Minibinder variants against bacterial riboflavin synthase

Target, riboflavin synthase: MFTGLVEEVGTILERDGARLVVSAGRVLEDSDLGASVAVNGACLTVVERGPGRLRFDMGPETLARTALADLAAGVTVNLERPMRLGGLVGGHLVQGHVDGVGLVVDLTRQAETARLTIEWRDQALAPLLIPQGSVAVDGVSLTVARLNARDFEIMIIPHTLAATTLGGLRKGQRVNLEMDMIGKYVQRILQVEAEPQPPRGEVSRRRAERIRGPRRADTGEGSR

Starting minibinder, 64 residues: SDKPLEDLTFDEWLADEKKENGKSMREFEKILKKKLGKKNKKKQRKVMEKVYEEAMKVFLEEIQ

Predicted starting complex, target first:
Amino acid sequence: MFTGLVEEVGTILERDGARLVVSAGRVLEDSDLGASVAVNGACLTVVERGPGRLRFDMGPETLARTALADLAAGVTVNLERPMRLGGLVGGHLVQGHVDGVGLVVDLTRQAETARLTIEWRDQALAPLLIPQGSVAVDGVSLTVARLNARDFEIMIIPHTLAATTLGGLRKGQRVNLEMDMIGKYVQRILQVEAEPQPPRGEVSRRRAERIRGPRRADTGEGSR
Amino acid sequence: SDKPLEDLTFDEWLADEKKENGKSMREFEKILKKKLGKKNKKKQRKVMEKVYEEAMKVFLEEIQ
């Protein structure tokens, strides 16, 4: 669980298939083997650490479902460590489970701010984009300033431009999108409450998919 | 709030969300009123209690 408040910007040092090595300073602290780190809003597991760096192995689903497949040496990424017991929420609740990939339509600088326009690619995401609501873009907690027919707009303040990768986004670049977890649960709960209760066997076959939490395997590791 | 997420009651959590994400919370409240009826406050509250329970469950499972 994360907040969408980026702690630092790292640089990709190595990318070879599923292998990802990222420079890290602040985020290196407390990021031991098996720890989770959000990399552009995707929850990855630390499999190796060294001086000033962390290594991750990306799963097939991660490569297929996120913009992490686009990462190459020299590219910058947003880094955030998980929330801890006793931690405060500064942004919104971010699981680190990317819901889809958006396409940057435009980034326009307006003095010290910027307007970022992103097309969602999956129509299933549209009901989860709420005007004036929260969304995570490459792991950054942001407010939807305007919702249009095929895209949405965000106003980025100077601190966010300086502290994240967002100021360097270009038209045609892919970004990770995670919809507001509260919105996903409200939608899920209202769908269950609104559906008539069908005969017993049909309930099991017609049940709406749960919004999936972290995967709990025998190893106790996070999602892939 | 001064409390960590794991120490919040539902009402404290709801107050924090209204303070930090007030615009989102107003939109969720509009959705609840539209779907459940604006006079059905008990059911509207029940939905938000379930959201809180699921969010807390996910958080606690991830930090172990």

The site centres on a largely hydrophobic target helix bearing Ile182, Tyr185, Val186, Ile189 and Leu190. It also takes in target residues 130 to 134, the loop around Met83 and Leu85, and Met1. All binding outcomes and structures here come from computation, and none has been measured. Each variant is made from and compared with the reference, the best design so far, and its edits carry forward only if it becomes the new reference. Edited residues always belong to the binder.

Glu54→Trp, in helix 3, leaves the modelled interface about the same. Both side chains lie against target Tyr185, and the larger aromatic surface brings no evident benefit.

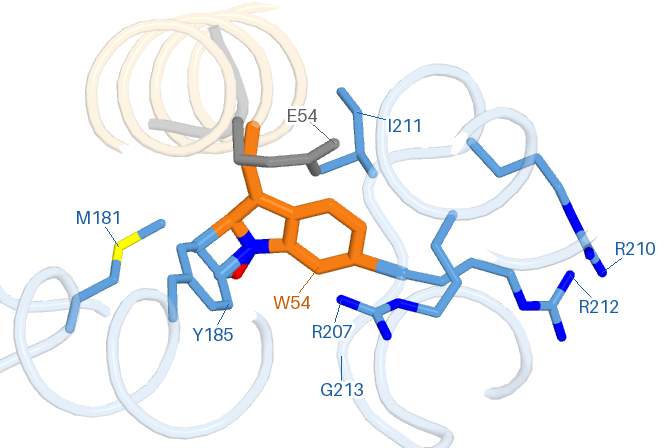
Glu54→Trp near target Met181 and Tyr185, with the old side chain in gray, the new one in orange and target residues in blue. In every panel, a dashed line is a polar contact in that particular model; some don't hold up in repeat predictions, and the text doesn't count them.

With Asp2→Thr, in the N-terminal loop, the modelled interface holds steady. Either residue only grazes target Leu88, so the charge here seems to matter little.

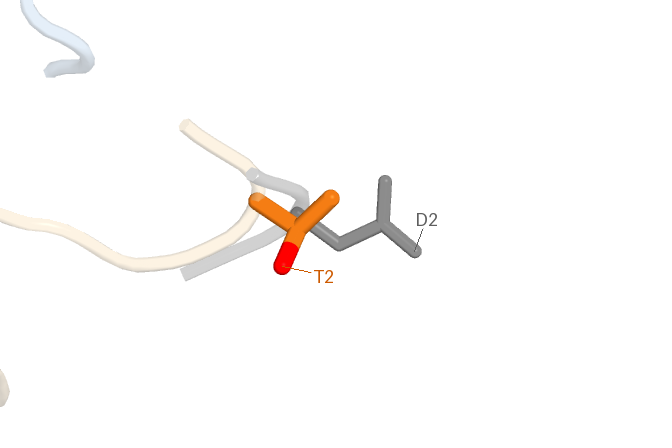
Asp2→Thr, with no target residue near enough to be drawn.

Lys23→Asp, in helix 2, makes no appreciable difference to the modelled interface. The binder shifts, but aspartate meets target Gln132 as lysine does. That neutral, polar partner apparently accepts either charge.

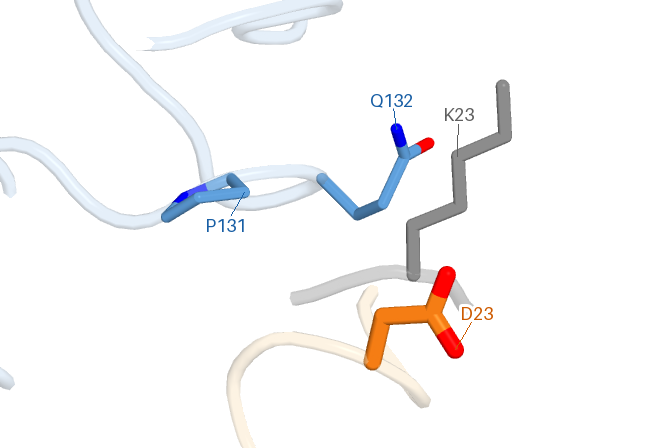
Lys23→Asp beside target Pro131 and Gln132.

Lys3→Glu and Glu6→Ile together alter the N-terminal loop, and the modelled interface deteriorates. In the reference, Lys3 brushes target Leu88, while Glu6 rests on target Leu85 and hydrogen-bonds to the backbone of Gly86. Isoleucine cannot make that side-chain bond, but the variant cannot be placed reliably on the target, and the pair does not reveal which edit is responsible.

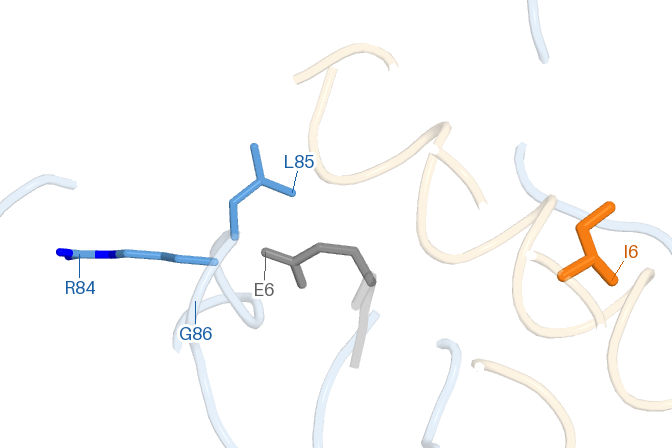
Glu6→Ile, overlaid on the reference pose, near target Arg84, Leu85 and Gly86.

When Glu54→Asn and Ala55→Val are combined in helix 3, the modelled interface improves greatly. Asn54 stays against target Tyr185, and Val55, like alanine, only skims target Leu93, Met181 and Tyr185. Binder Glu62 trades its hydrogen bond to the target's Met1 backbone for one to Gln95 and now packs against Met1, while binder Leu5 and Val58 lose contact with target Met83 and Met1, respectively. Valine may suit the hydrophobic surroundings better, but the contacts do not explain so large a gain, and neither edit can be credited alone. This variant becomes the reference.

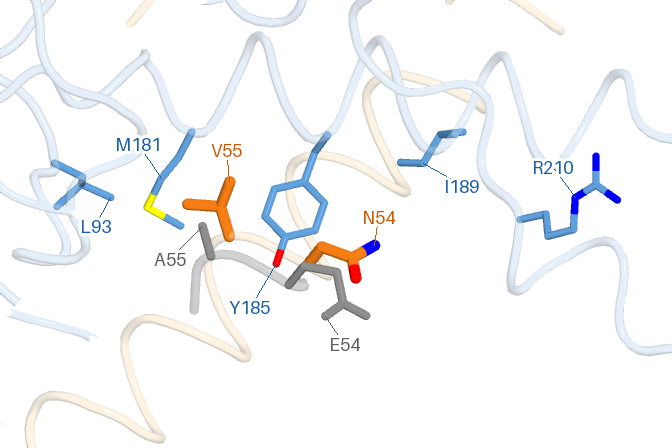
Glu54→Asn and Ala55→Val among target Leu93, Met181, Tyr185 and Ile189.

Ile63→Trp, at the end of helix 3, makes the modelled interface deteriorate. Isoleucine touches target Met83, Arg84 and Leu85, whereas tryptophan loses Met83 and the binder moves. Some packing is gained elsewhere, but binder Leu5 leaves target Leu93 and binder Glu62 loses its bond to target Gln95. The indole may be too bulky for this spot.

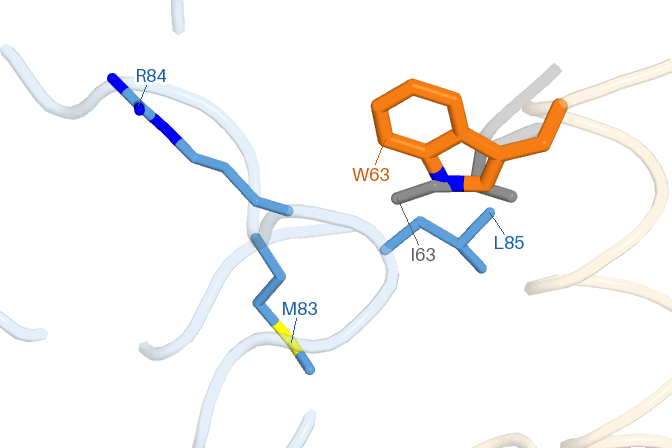
Ile63→Trp by target Met83, Arg84 and Leu85, with the old binder overlaid on the new pose.

After Glu62→His, one position earlier, the modelled interface deteriorates. Glutamate packs against target Met1 and hydrogen-bonds to Gln95, but histidine hardly reaches Met1. The pose changes and binder Ile63 comes away from target Met83, suggesting that the flexible acidic side chain helps seat this end of the helix.

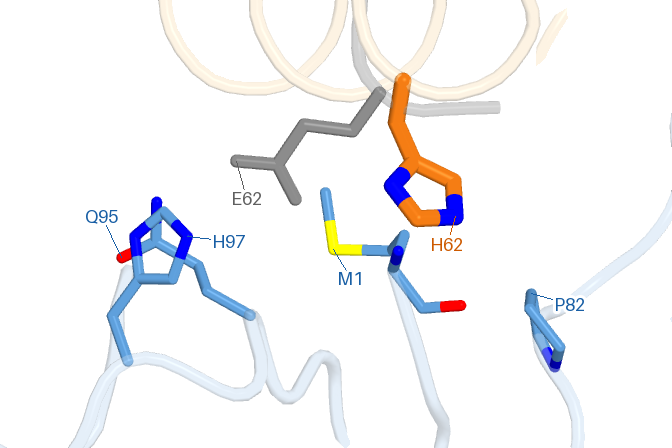
Glu62→His near target Met1, Gln95 and His97.

Val55→Ile leaves the modelled interface essentially unchanged. The longer side chain reaches from helix 3 to target Tyr185, but binder Val51 and Val58 lose packing on target Ile189 and Met181, respectively, so gains and losses may cancel. Binder Glu62 also switches its hydrogen bond from target Gln95 back to the Met1 backbone, which suggests that the Gln95 bond is replaceable.

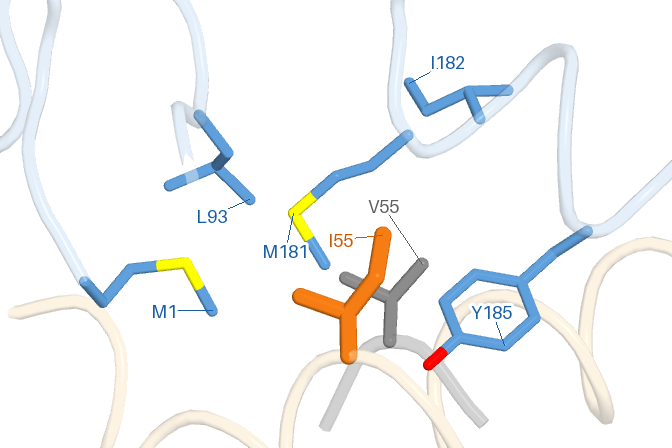
Val55→Ile among target Leu93, Met181 and Tyr185.

With Trp13→Tyr, in helix 1, the modelled interface deteriorates. Tryptophan lies on target Ile182, which tyrosine only grazes. The larger ring system probably covers this hydrophobic side chain more fully.

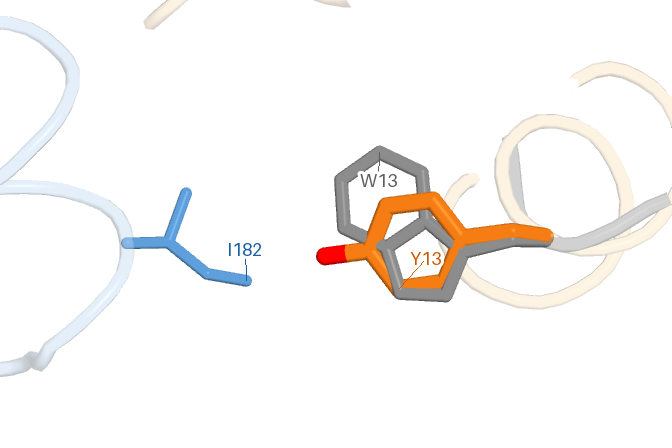
Trp13→Tyr beside target Ile182, with the old binder overlaid on the new pose.

Val51→Met and Ile63→Trp, both in helix 3, make the modelled interface deteriorate sharply. In the reference, Val51 nestles among target Ile182, Tyr185, Val186 and Ile189, and Ile63 sits on target residues 83 to 85. No reliable placement emerges for the variant. Since Trp63 alone costs less, methionine seems to add to the damage, perhaps by crowding a space that fits valine.

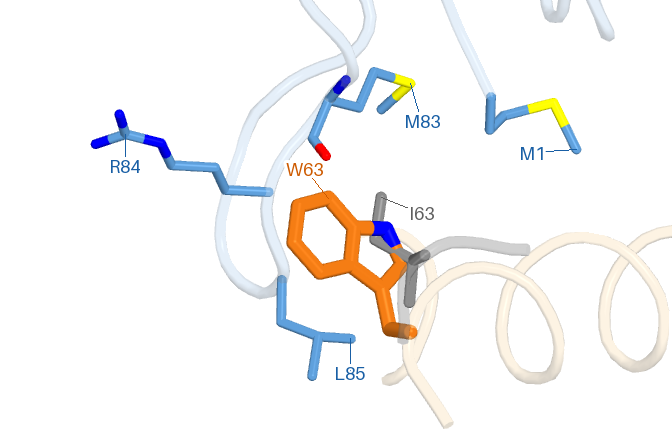
Ile63→Trp, overlaid on the reference pose, near target Met1, Met83, Arg84 and Leu85.

Leu5→Phe, in the N-terminal loop, keeps the modelled interface roughly level. Both residues contact target Val89 and Leu93, and binder Phe59 gains a contact with Leu93 to no clear effect. This patch appears to accept either an aliphatic or an aromatic side chain.

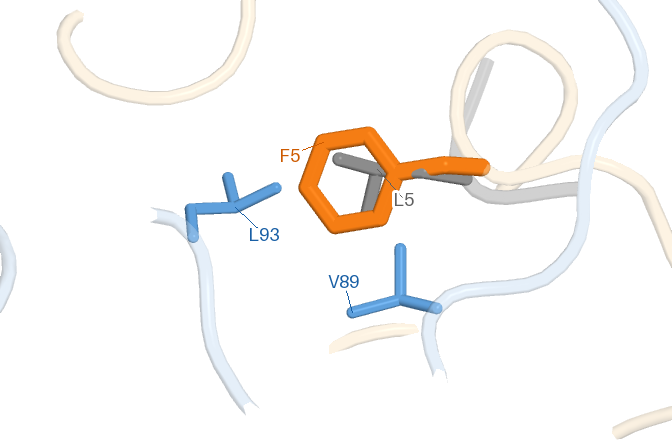
Leu5→Phe beside target Val89 and Leu93.

With Phe28→Tyr, in helix 2, the modelled interface improves. The ring keeps its contacts with target Ile130, Ile182, Gly183 and Val186, and the added hydroxyl hydrogen-bonds to the backbone of Gly183. Binder Phe59 also picks up target Leu93. The likely benefit is a polar bond gained without giving up any packing. Tyr28 carries forward in the new reference.

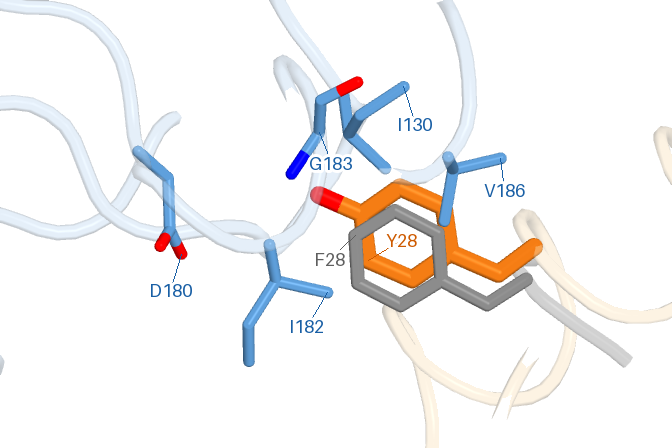
Phe28→Tyr among target Ile130, Ile182, Gly183 and Val186.

Lys50→Tyr, in helix 3, causes the modelled interface to deteriorate. Tyrosine keeps lysine's contact with target Ile189 and adds Tyr185. Further away, binder Gly22 gains hydrogen bonds to target Gln132 and Ser134 as binder Lys23 leaves Gln132. These contacts do not account for the decline. Losing the positive charge may matter, since Lys50 forms a salt bridge with target Glu193 in the starting design.

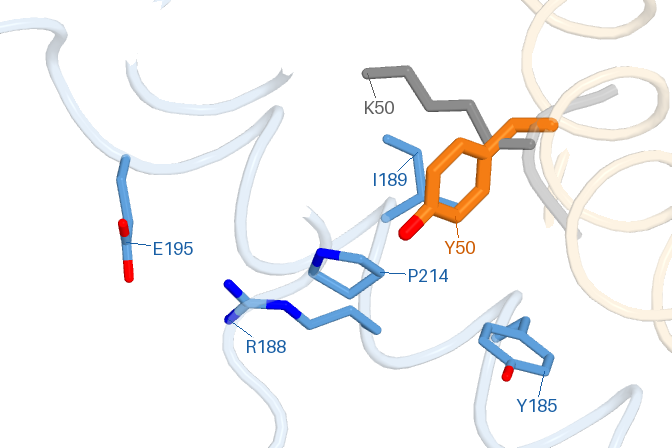
Lys50→Tyr near target Tyr185, Arg188 and Ile189.

Ser24→Ala removes a hydroxyl from helix 2, and the modelled interface improves. Both residues make only faint contact with target residues 130 to 133, and the new packing is distant, between binder Val58 and target Tyr185. Local contacts therefore say little, though alanine's stronger preference for helices may steady the binder. This variant takes over as the reference.

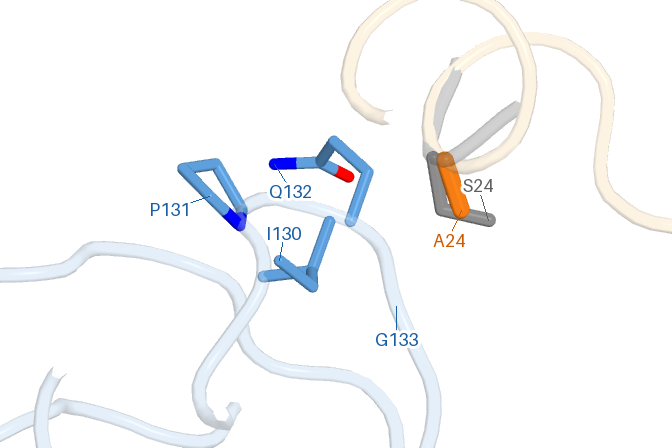
Ser24→Ala beside target Ile130, Pro131, Gln132 and Gly133.

With Lys3→Arg in the N-terminal loop and Ile63→Glu in helix 3, the modelled interface deteriorates severely. Arginine merely brushes target Leu88, as lysine does, while Glu63 keeps target Leu85 but loses Met83 and Arg84. The binder shifts, and among other changes its Tyr28 gains a bond to target Asp180 and leaves Val186. A charge on a largely hydrophobic patch is a plausible cause, although neither edit is tested alone.

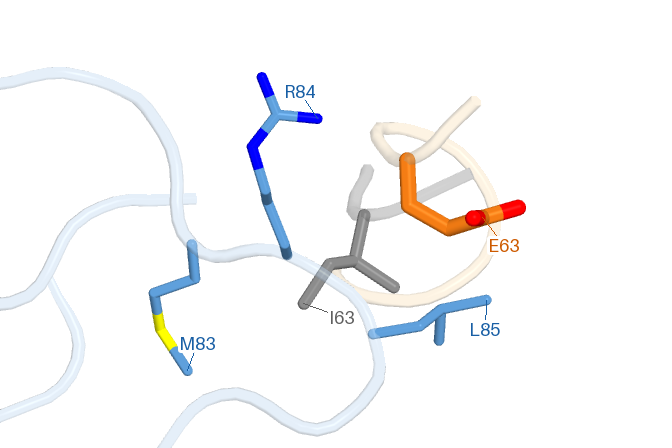
Ile63→Glu by target Met83, Arg84 and Leu85.

When Glu6→Ile is made by itself, the modelled interface deteriorates. This loop residue still touches target Leu85, but the hydrogen bond to the Gly86 backbone disappears and the pose moves. The bond probably anchors the binder's loop, and its loss may also contribute to the earlier result with Lys3→Glu.

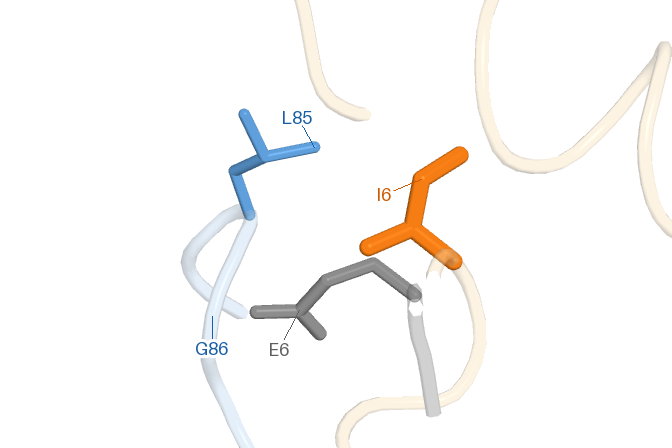
Glu6→Ile beside target Leu85 and Gly86.

The best design overall carries Ser24→Ala, Phe28→Tyr, Glu54→Asn and Ala55→Val. Its interface is confidently predicted and, as modelled, greatly improved over the start.

Final minibinder: SDKPLEDLTFDEWLADEKKENGKAMREYEKILKKKLGKKNKKKQRKVMEKVYENVMKVFLEEIQ

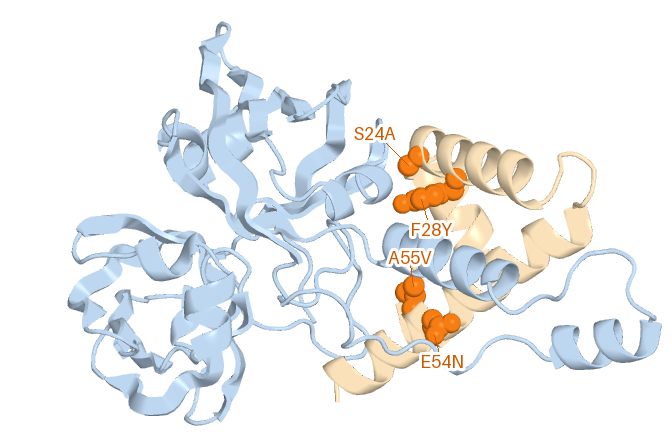
The whole final complex, with the target in pale blue, the binder in pale orange and the side chains that differ from the start as orange spheres.

Against this target, the predictions favor a binder that covers the helix from Ile182 to Leu190 with well-fitted hydrophobic side chains. On the binder, that means tryptophan at 13, a compact valine at 51, and tyrosine at 28, which both packs and bonds to the target backbone, with Leu32, Leu36 and Val47 around target Leu190. They also favor alanine at 24, Asn54 and Val55 as a pair, and lysine at 50 within reach of target Glu193. Along the target's loops, they favor isoleucine at binder position 63 and hydrogen-bonding glutamates at 6 and 62.

Binder positions 2, 5 and 23 tolerate the substitutions tried. The predictions disfavor tryptophan and probably a negative charge at 63, probably a longer side chain at 51, tyrosine at 13 or 50, and replacements that remove the hydrogen bonds at 6 or 62.